The target was a bacterial protein of the HicB family, possibly a single domain of it. Its binding site comprised a helical face, roughly half of it polar or charged, together with neighbouring strands and loops. The binder was a nanobody of 121 residues.

Target sequence: MKDRYIFPAIFNYADDGISVSFPDLPGCFTCGSTDEEAVQMAEEAMGLHLYGMERDGDPIPKPTQGDQLASCSFVSW

Starting nanobody: QVQLVESGGGLVQAGGSLRLSCTASGYTSSIYLLAWYRQAPGKERELVAAINKHGMTEYADSVKGRFTISRDNTKNTVSLQMDSLKPEDTAVYYCNALVRLGGGYYAEYFWGQGTQVTVSS

Here is the predicted structure of the unmutated complex.
Amino acid sequence: MKDRYIFPAIFNYADDGISVSFPDLPGCFTCGSTDEEAVQMAEEAMGLHLYGMERDGDPIPKPTQGDQLASCSFVSW
Amino acid sequence: QVQLVESGGGLVQAGGSLRLSCTASGYTSSIYLLAWYRQAPGKERELVAAINKHGMTEYADSVKGRFTISRDNTKNTVSLQMDSLKPEDTAVYYCNALVRLGGGYYAEYFWGQGTQVTVSS
């Protein structure tokens, strides 16, 4: 397993919390009630999904780059 | 450690509905995500719908508004309600679980054997 992965994540802020999704990782999404919690949960979700993909021998997608990420934060693992 | 058994597939005419069910057994308390994938002949397997441990859902664009994923934790089941079915929905549908197996982010995917859904025109 690599020592580090970096993927963009979309944080959607709503009255009932913060939802987080990963455009490059289908099925990888989570939430939190604060920015700190949302980042923490996003790192957990990404780590679990990447670990599972490597165990299955699935190729790890390349992170999306460029202007389509204007509203994204980056999460490292 | 986790076994997944699908049911509810079959033959249906276009515009019809089917409900798929998947029952999880074994070490189910650590299931992080439950999902449905599908694979048509000659195509790659694709995510159809997922529901995580927080109850949040995600859908493929091609099924959004037509398919609904739901989870019943008391029965350890995940269901996929498929409405307004189209011939292009014809595929083998697989139940999938992402299971946390230990401390840190140690995890593994488990897959069902699949159930055939055929939509005739």

All structures and binding outcomes were computed predictions, and none was measured. Residues were numbered sequentially along each chain, not by an antibody scheme. Every mutation was made in the nanobody, and each mutant was compared with the template, the best design up to that point.

## Mutant 1: position 32

Methionine was put in place of Tyr32, a CDR1 residue resting on target Ala45 and Leu48. The change was predicted to be neutral. Methionine kept only the Leu48 contact, and two hydrogen bonds elsewhere disappeared, suggesting that neither they nor the ring were essential.

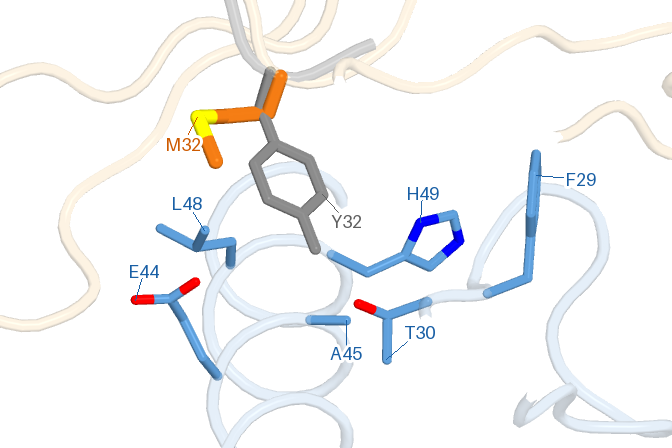
Methionine in place of Tyr32 near target Ala45 and Leu48, with the old side chain gray, the new one orange and target residues blue. Throughout, dashed lines are the polar contacts of just the one model drawn; the text follows the consensus of the predictions, so the two can differ.

## Mutant 2: position 51

This mutant had methionine in place of Ile51, which only grazed target Phe29 from CDR2. Predicted affinity held steady. Methionine was equally peripheral, so the position probably contributed little.

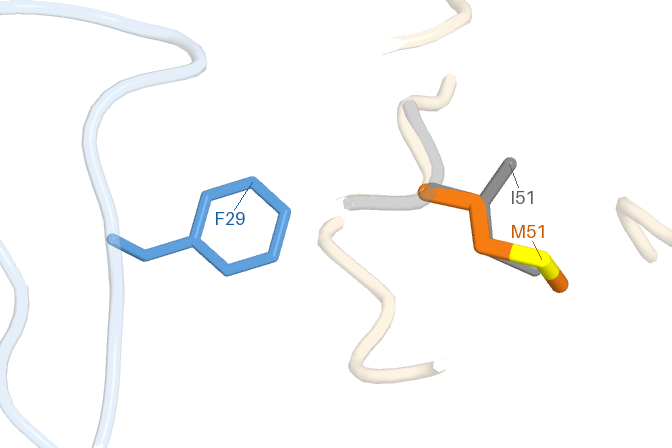
Methionine in place of Ile51, with target Phe29.

## Mutant 3: position 107

Glycine was introduced in place of Ala107, a CDR3 residue lying against target Leu48. The mutation was predicted to be beneficial and entered the template. Gly107 formed a backbone hydrogen bond with target Gly52, and nanobody Tyr105 formed another with Leu48, although nanobody Tyr106 lost its bond to target Arg55. Removing the methyl group probably let the loop settle closer to the helix.

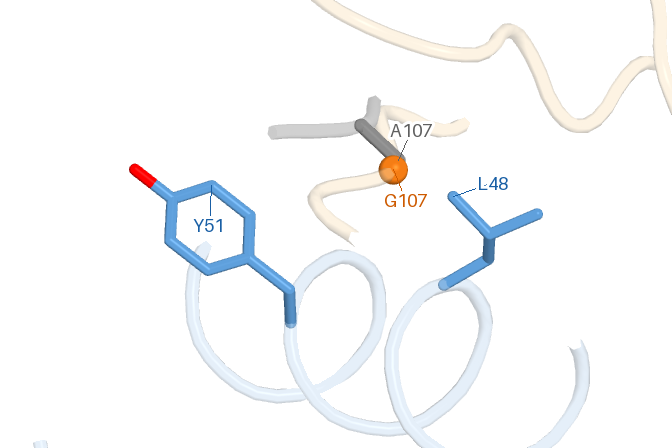
Glycine in place of Ala107, with target Leu48 and Tyr51.

## Mutant 4: positions 32 and 109

Alanine in place of Tyr32 was combined with arginine in place of Tyr109. The former tyrosine touched target Ala45 and Leu48; the latter, in CDR3, hydrogen-bonded to His49 and covered Gly52, Met53 and Asp56. Together the mutations were predicted to be neutral. Ala32 scarcely reached Leu48, while Arg109 lost the His49 bond but kept the packing and formed salt bridges with target Asp56 and Asp58. Gains and losses may have cancelled.

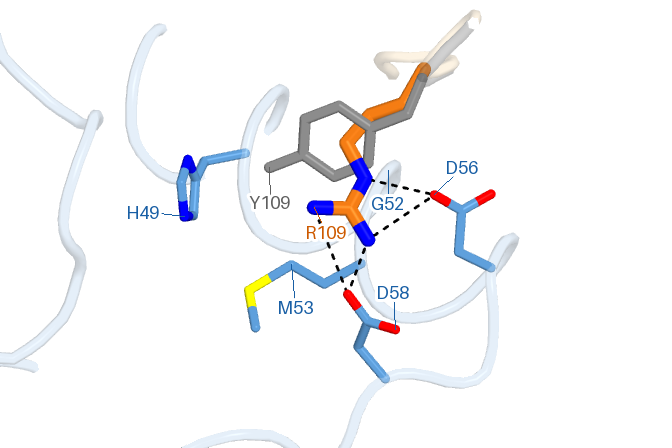
Arginine in place of Tyr109, with target His49, Met53, Asp56 and Asp58.

## Mutant 5: position 105

Phenylalanine was placed at the CDR3 position of Tyr105, which lay along target Glu43 and Glu44 and bonded to Leu48 backbone to backbone. No change in affinity was expected. Phenylalanine preserved these contacts and added Gly47, implying that the hydroxyl was dispensable.

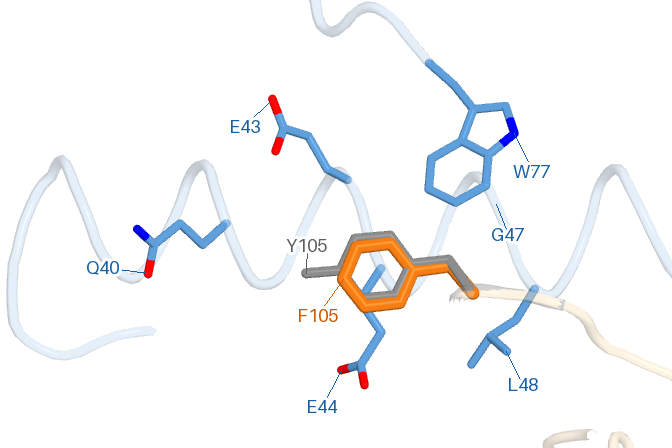
Phenylalanine in place of Tyr105, with target Glu43, Glu44, Gly47 and Leu48.

## Mutant 6: position 107

Serine was tested in place of Gly107, the backbone partner of target Gly52. Predicted affinity fell sharply, and no reliable binding pose emerged. Since glycine had also outperformed alanine, the loop probably had little room for a side chain here.

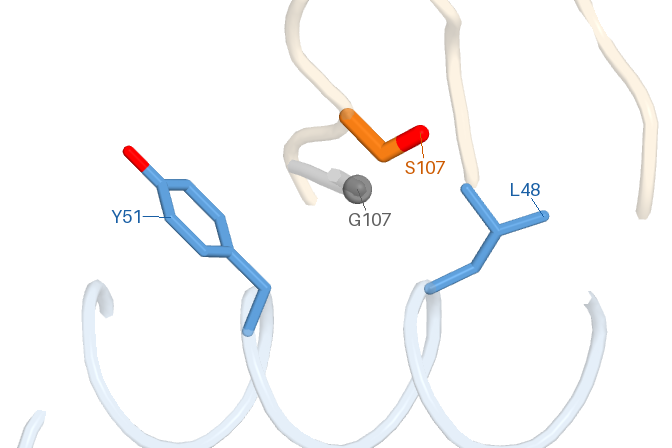
Serine in place of Gly107, overlaid on the template's pose near target Leu48 and Tyr51.

## Mutant 7: position 58

This mutant carried tyrosine in place of Glu58, a CDR2 residue that hydrogen-bonded to the backbone of target Gly27 and touched Phe29. It was predicted to be strongly deleterious. Tyrosine retained the Phe29 contact but not the bond, suggesting that the carboxylate was an important anchor on this target loop.

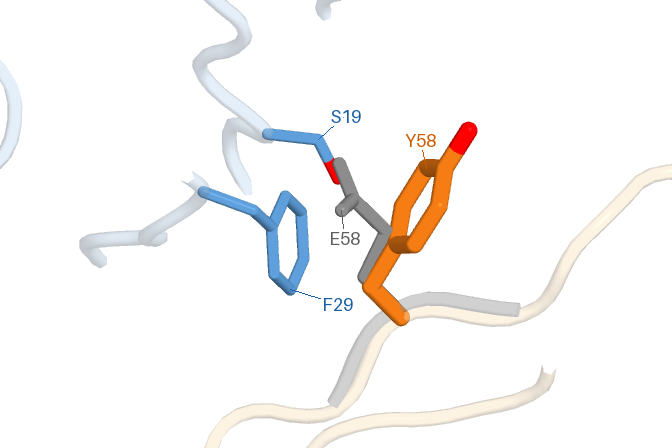
Tyrosine in place of Glu58 near target Ser19 and Phe29, with the template overlaid on the new pose.

## Mutant 8: position 52

Phenylalanine was put in place of Asn52, which both contacted target Phe29 from CDR2 and hydrogen-bonded to its backbone. The mutation was expected to hurt badly. The complex could not be modelled with confidence; the ring could not supply that bond and may have been too large.

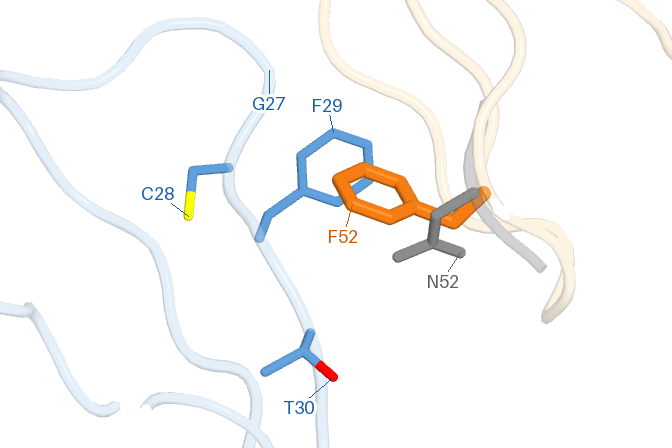
Phenylalanine in place of Asn52, overlaid on the template's pose near target Gly27 to Thr30.

## Mutant 9: position 33

Tyrosine was introduced in place of Leu33, a CDR1 contact of target Phe29. Predicted affinity fell. The ring touched target Gly27 and His49 instead of Phe29, and nanobody Tyr105 lost its backbone bond to Leu48. Its bulk may have disturbed the fit.

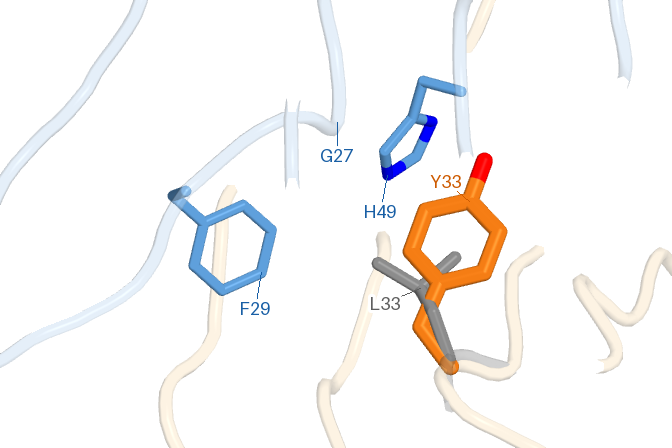
Tyrosine in place of Leu33, with target Gly27, Phe29 and His49.

## Mutant 10: position 100

This mutant had lysine in place of Arg100, which formed a salt bridge from CDR3 to target Glu44 and leaned on Leu48. The exchange was predicted to be neutral. Lysine reproduced both interactions, so either long cation apparently served. Nanobody Tyr105 lost its backbone bond here too, without evident cost.

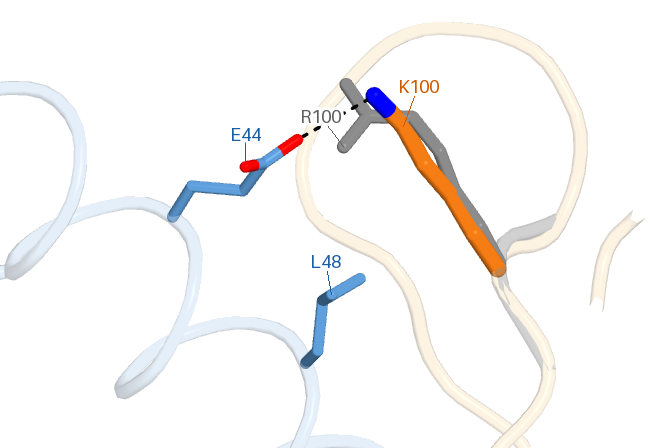
Lysine in place of Arg100, with target Glu44 and Leu48.

## Mutant 11: positions 32 and 58

Lysine in place of Tyr32 accompanied isoleucine in place of Glu58. The tyrosine had rested on target Ala45 and Leu48, and the glutamate had engaged the Gly27 backbone and Phe29. Predicted affinity dropped steeply, leaving no dependable pose. Loss of the glutamate's hydrogen bond would be consistent with mutant 7, but a contribution from lysine could not be excluded.

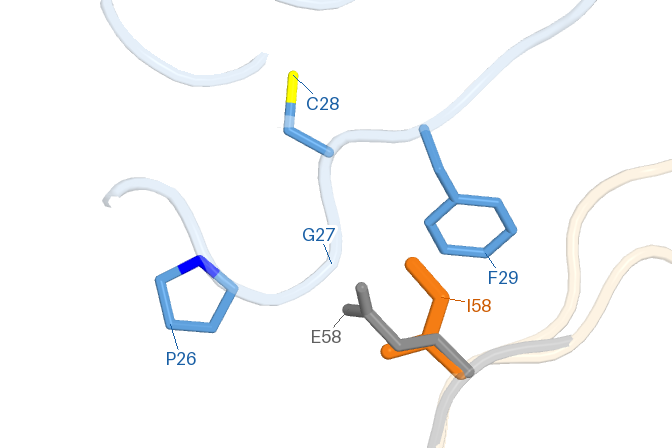
Isoleucine in place of Glu58, overlaid on the template's pose near target Pro26 to Phe29.

## Mutant 12: position 109

Phenylalanine was tested in place of Tyr109, which hydrogen-bonded to target His49 and covered Gly52, Met53 and Asp56. Predicted affinity rose, and this mutant became the template. The ring now packed against all four residues. The patch seemed to reward nonpolar coverage more than the hydroxyl's bond.

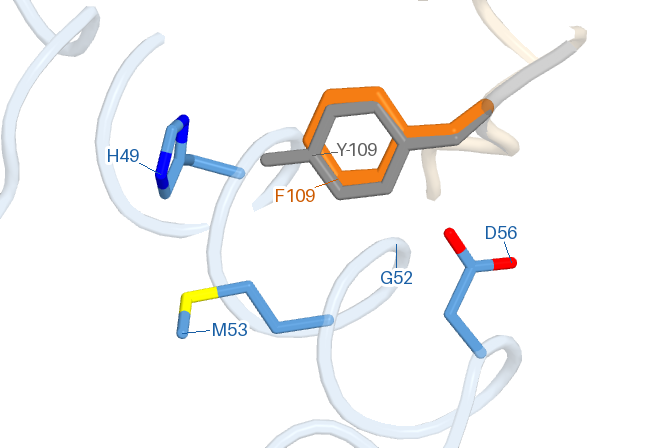
Phenylalanine in place of Tyr109, with target His49, Gly52, Met53 and Asp56.

## Mutant 13: position 109

Threonine was put in place of Phe109, the ring spanning target His49, Gly52, Met53 and Asp56. This was predicted to be severely deleterious. Threonine hydrogen-bonded to Asp56 but no longer reached His49 or Met53, and nanobody Leu101 and Glu108 stopped packing against target Arg55. A short side chain probably left too much of the patch uncovered.

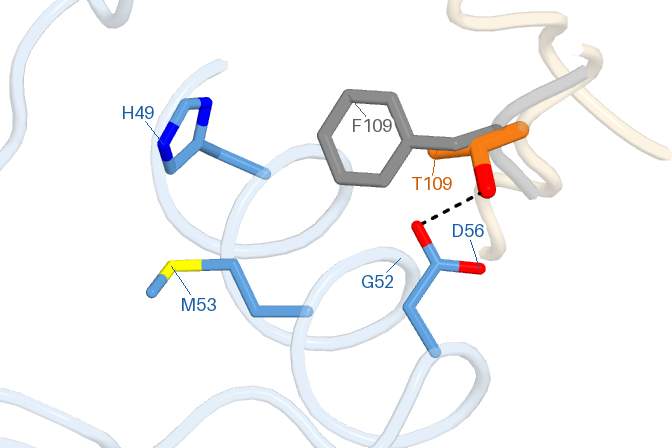
Threonine in place of Phe109, with target His49, Gly52, Met53 and Asp56.

## Mutant 14: position 56

This mutant carried asparagine in place of Met56, which stretched from CDR2 across target Phe29, Thr30 and Cys31. It was expected to hurt binding. Asparagine lost Thr30, and nanobody His54 lost Cys31. The shorter, polar group probably suited this strand less well.

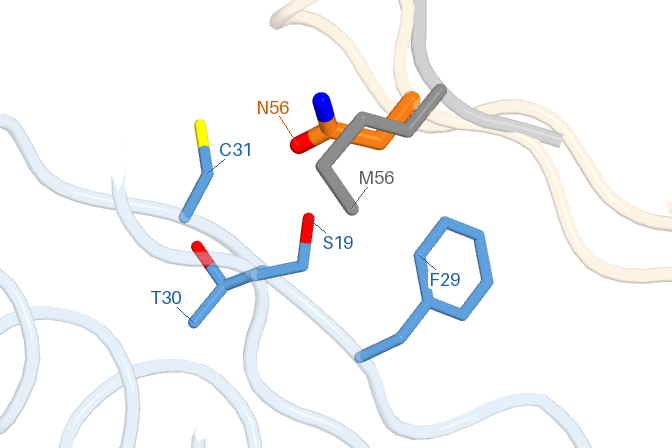
Asparagine in place of Met56, with target Ser19, Phe29, Thr30 and Cys31.

## Mutant 15: positions 50 and 56

Methionine in place of Ala50 was paired with phenylalanine in place of Met56. Both original CDR2 residues touched target Phe29, and Met56 also reached Thr30 and Cys31. Predicted affinity fell heavily, and no credible pose was obtained. Added bulk may have crowded Phe29, though neither mutation was tested alone.

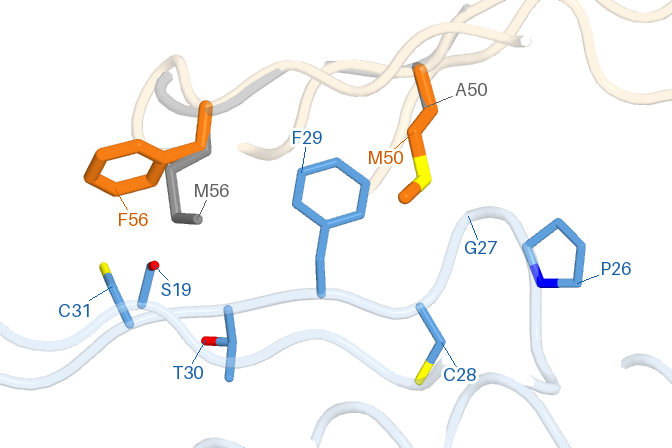
Methionine in place of Ala50 and phenylalanine in place of Met56, overlaid on the template's pose near target Phe29 to Cys31.

## Mutant 16: positions 33 and 54

Threonine was introduced in place of Leu33, which touched target Phe29, along with phenylalanine in place of His54, a CDR2 contact of Cys31. The pair was expected to help, and both mutations joined the template. Thr33 only brushed target Gly27 and Phe29, whereas Phe54 kept Cys31 and reached Met41. Nanobody Tyr32 gained a hydrogen bond to target Thr30, and nanobody Met56 a contact with Ser19. Better nonpolar packing and reduced crowding were both plausible, and their effects could not be separated.

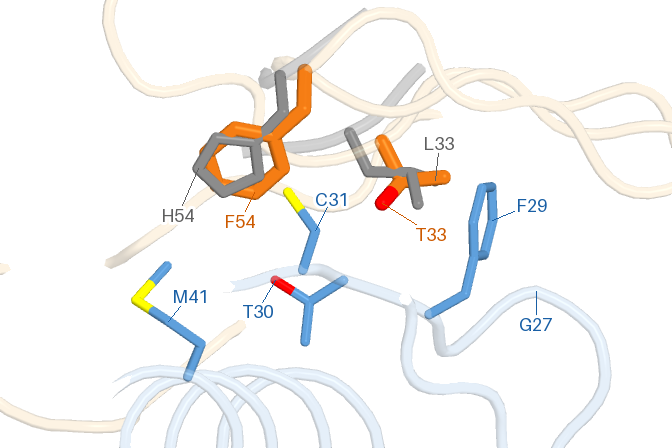
Threonine in place of Leu33 and phenylalanine in place of His54, with target Gly27, Phe29, Cys31 and Met41.

## Mutant 17: position 103

Serine was tested in place of Gly103, a CDR3 residue with no persistent target contact. The mutation was predicted to be neutral. Serine likewise made no lasting contact, and although nanobody Tyr105 regained its backbone bond to target Leu48, the template was retained.

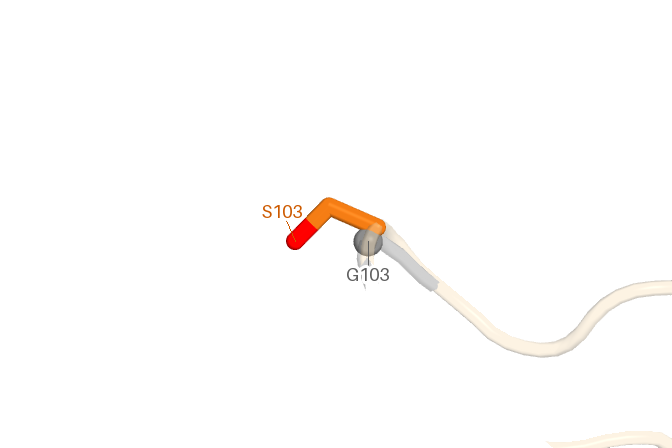
Serine in place of Gly103, with no target residue close enough to be drawn.

## Final design and requirements of the site

Mutant 16 was the best design, carrying Thr33, Phe54, Gly107 and Phe109. Its interface was modelled with confidence, and its predicted affinity was far above that of the starting nanobody.

Final nanobody: QVQLVESGGGLVQAGGSLRLSCTASGYTSSIYTLAWYRQAPGKERELVAAINKFGMTEYADSVKGRFTISRDNTKNTVSLQMDSLKPEDTAVYYCNALVRLGGGYYGEFFWGQGTQVTVSS

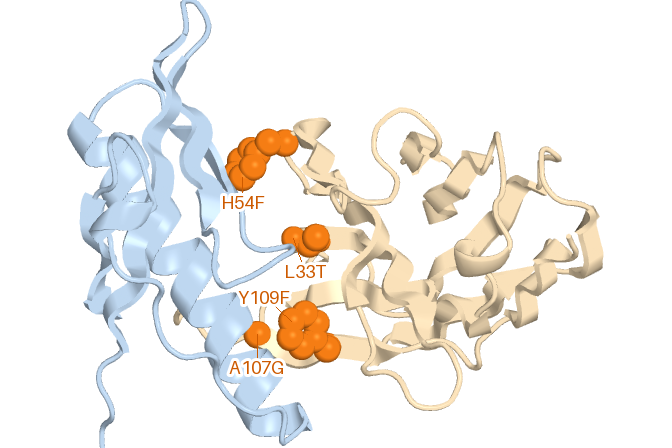
The final complex, with the target pale blue, the nanobody pale orange and side chains differing from the start shown as orange spheres.

On the target's helical face, the predictions favored glycine at nanobody position 107, allowing a close backbone approach to Gly52, and a large nonpolar ring at 109 over His49 and Met53. Either arginine or lysine at 100 paired with target Glu44, and either tyrosine or phenylalanine served at 105.

Around target Gly27 to Cys31, they favored nanobody Asn52 and Glu58 as hydrogen-bond partners for the target backbone, with a long, flexible methionine at 56. Threonine at 33 and phenylalanine at 54 were favored as a pair. Nanobody positions 51 and 103, and methionine at 32, mattered little.

The predictions argued against a side chain at 107, a short one at 109, a short polar one at 56, replacement of Asn52 or Glu58 by groups unable to keep their hydrogen bonds, and added bulk around target Phe29.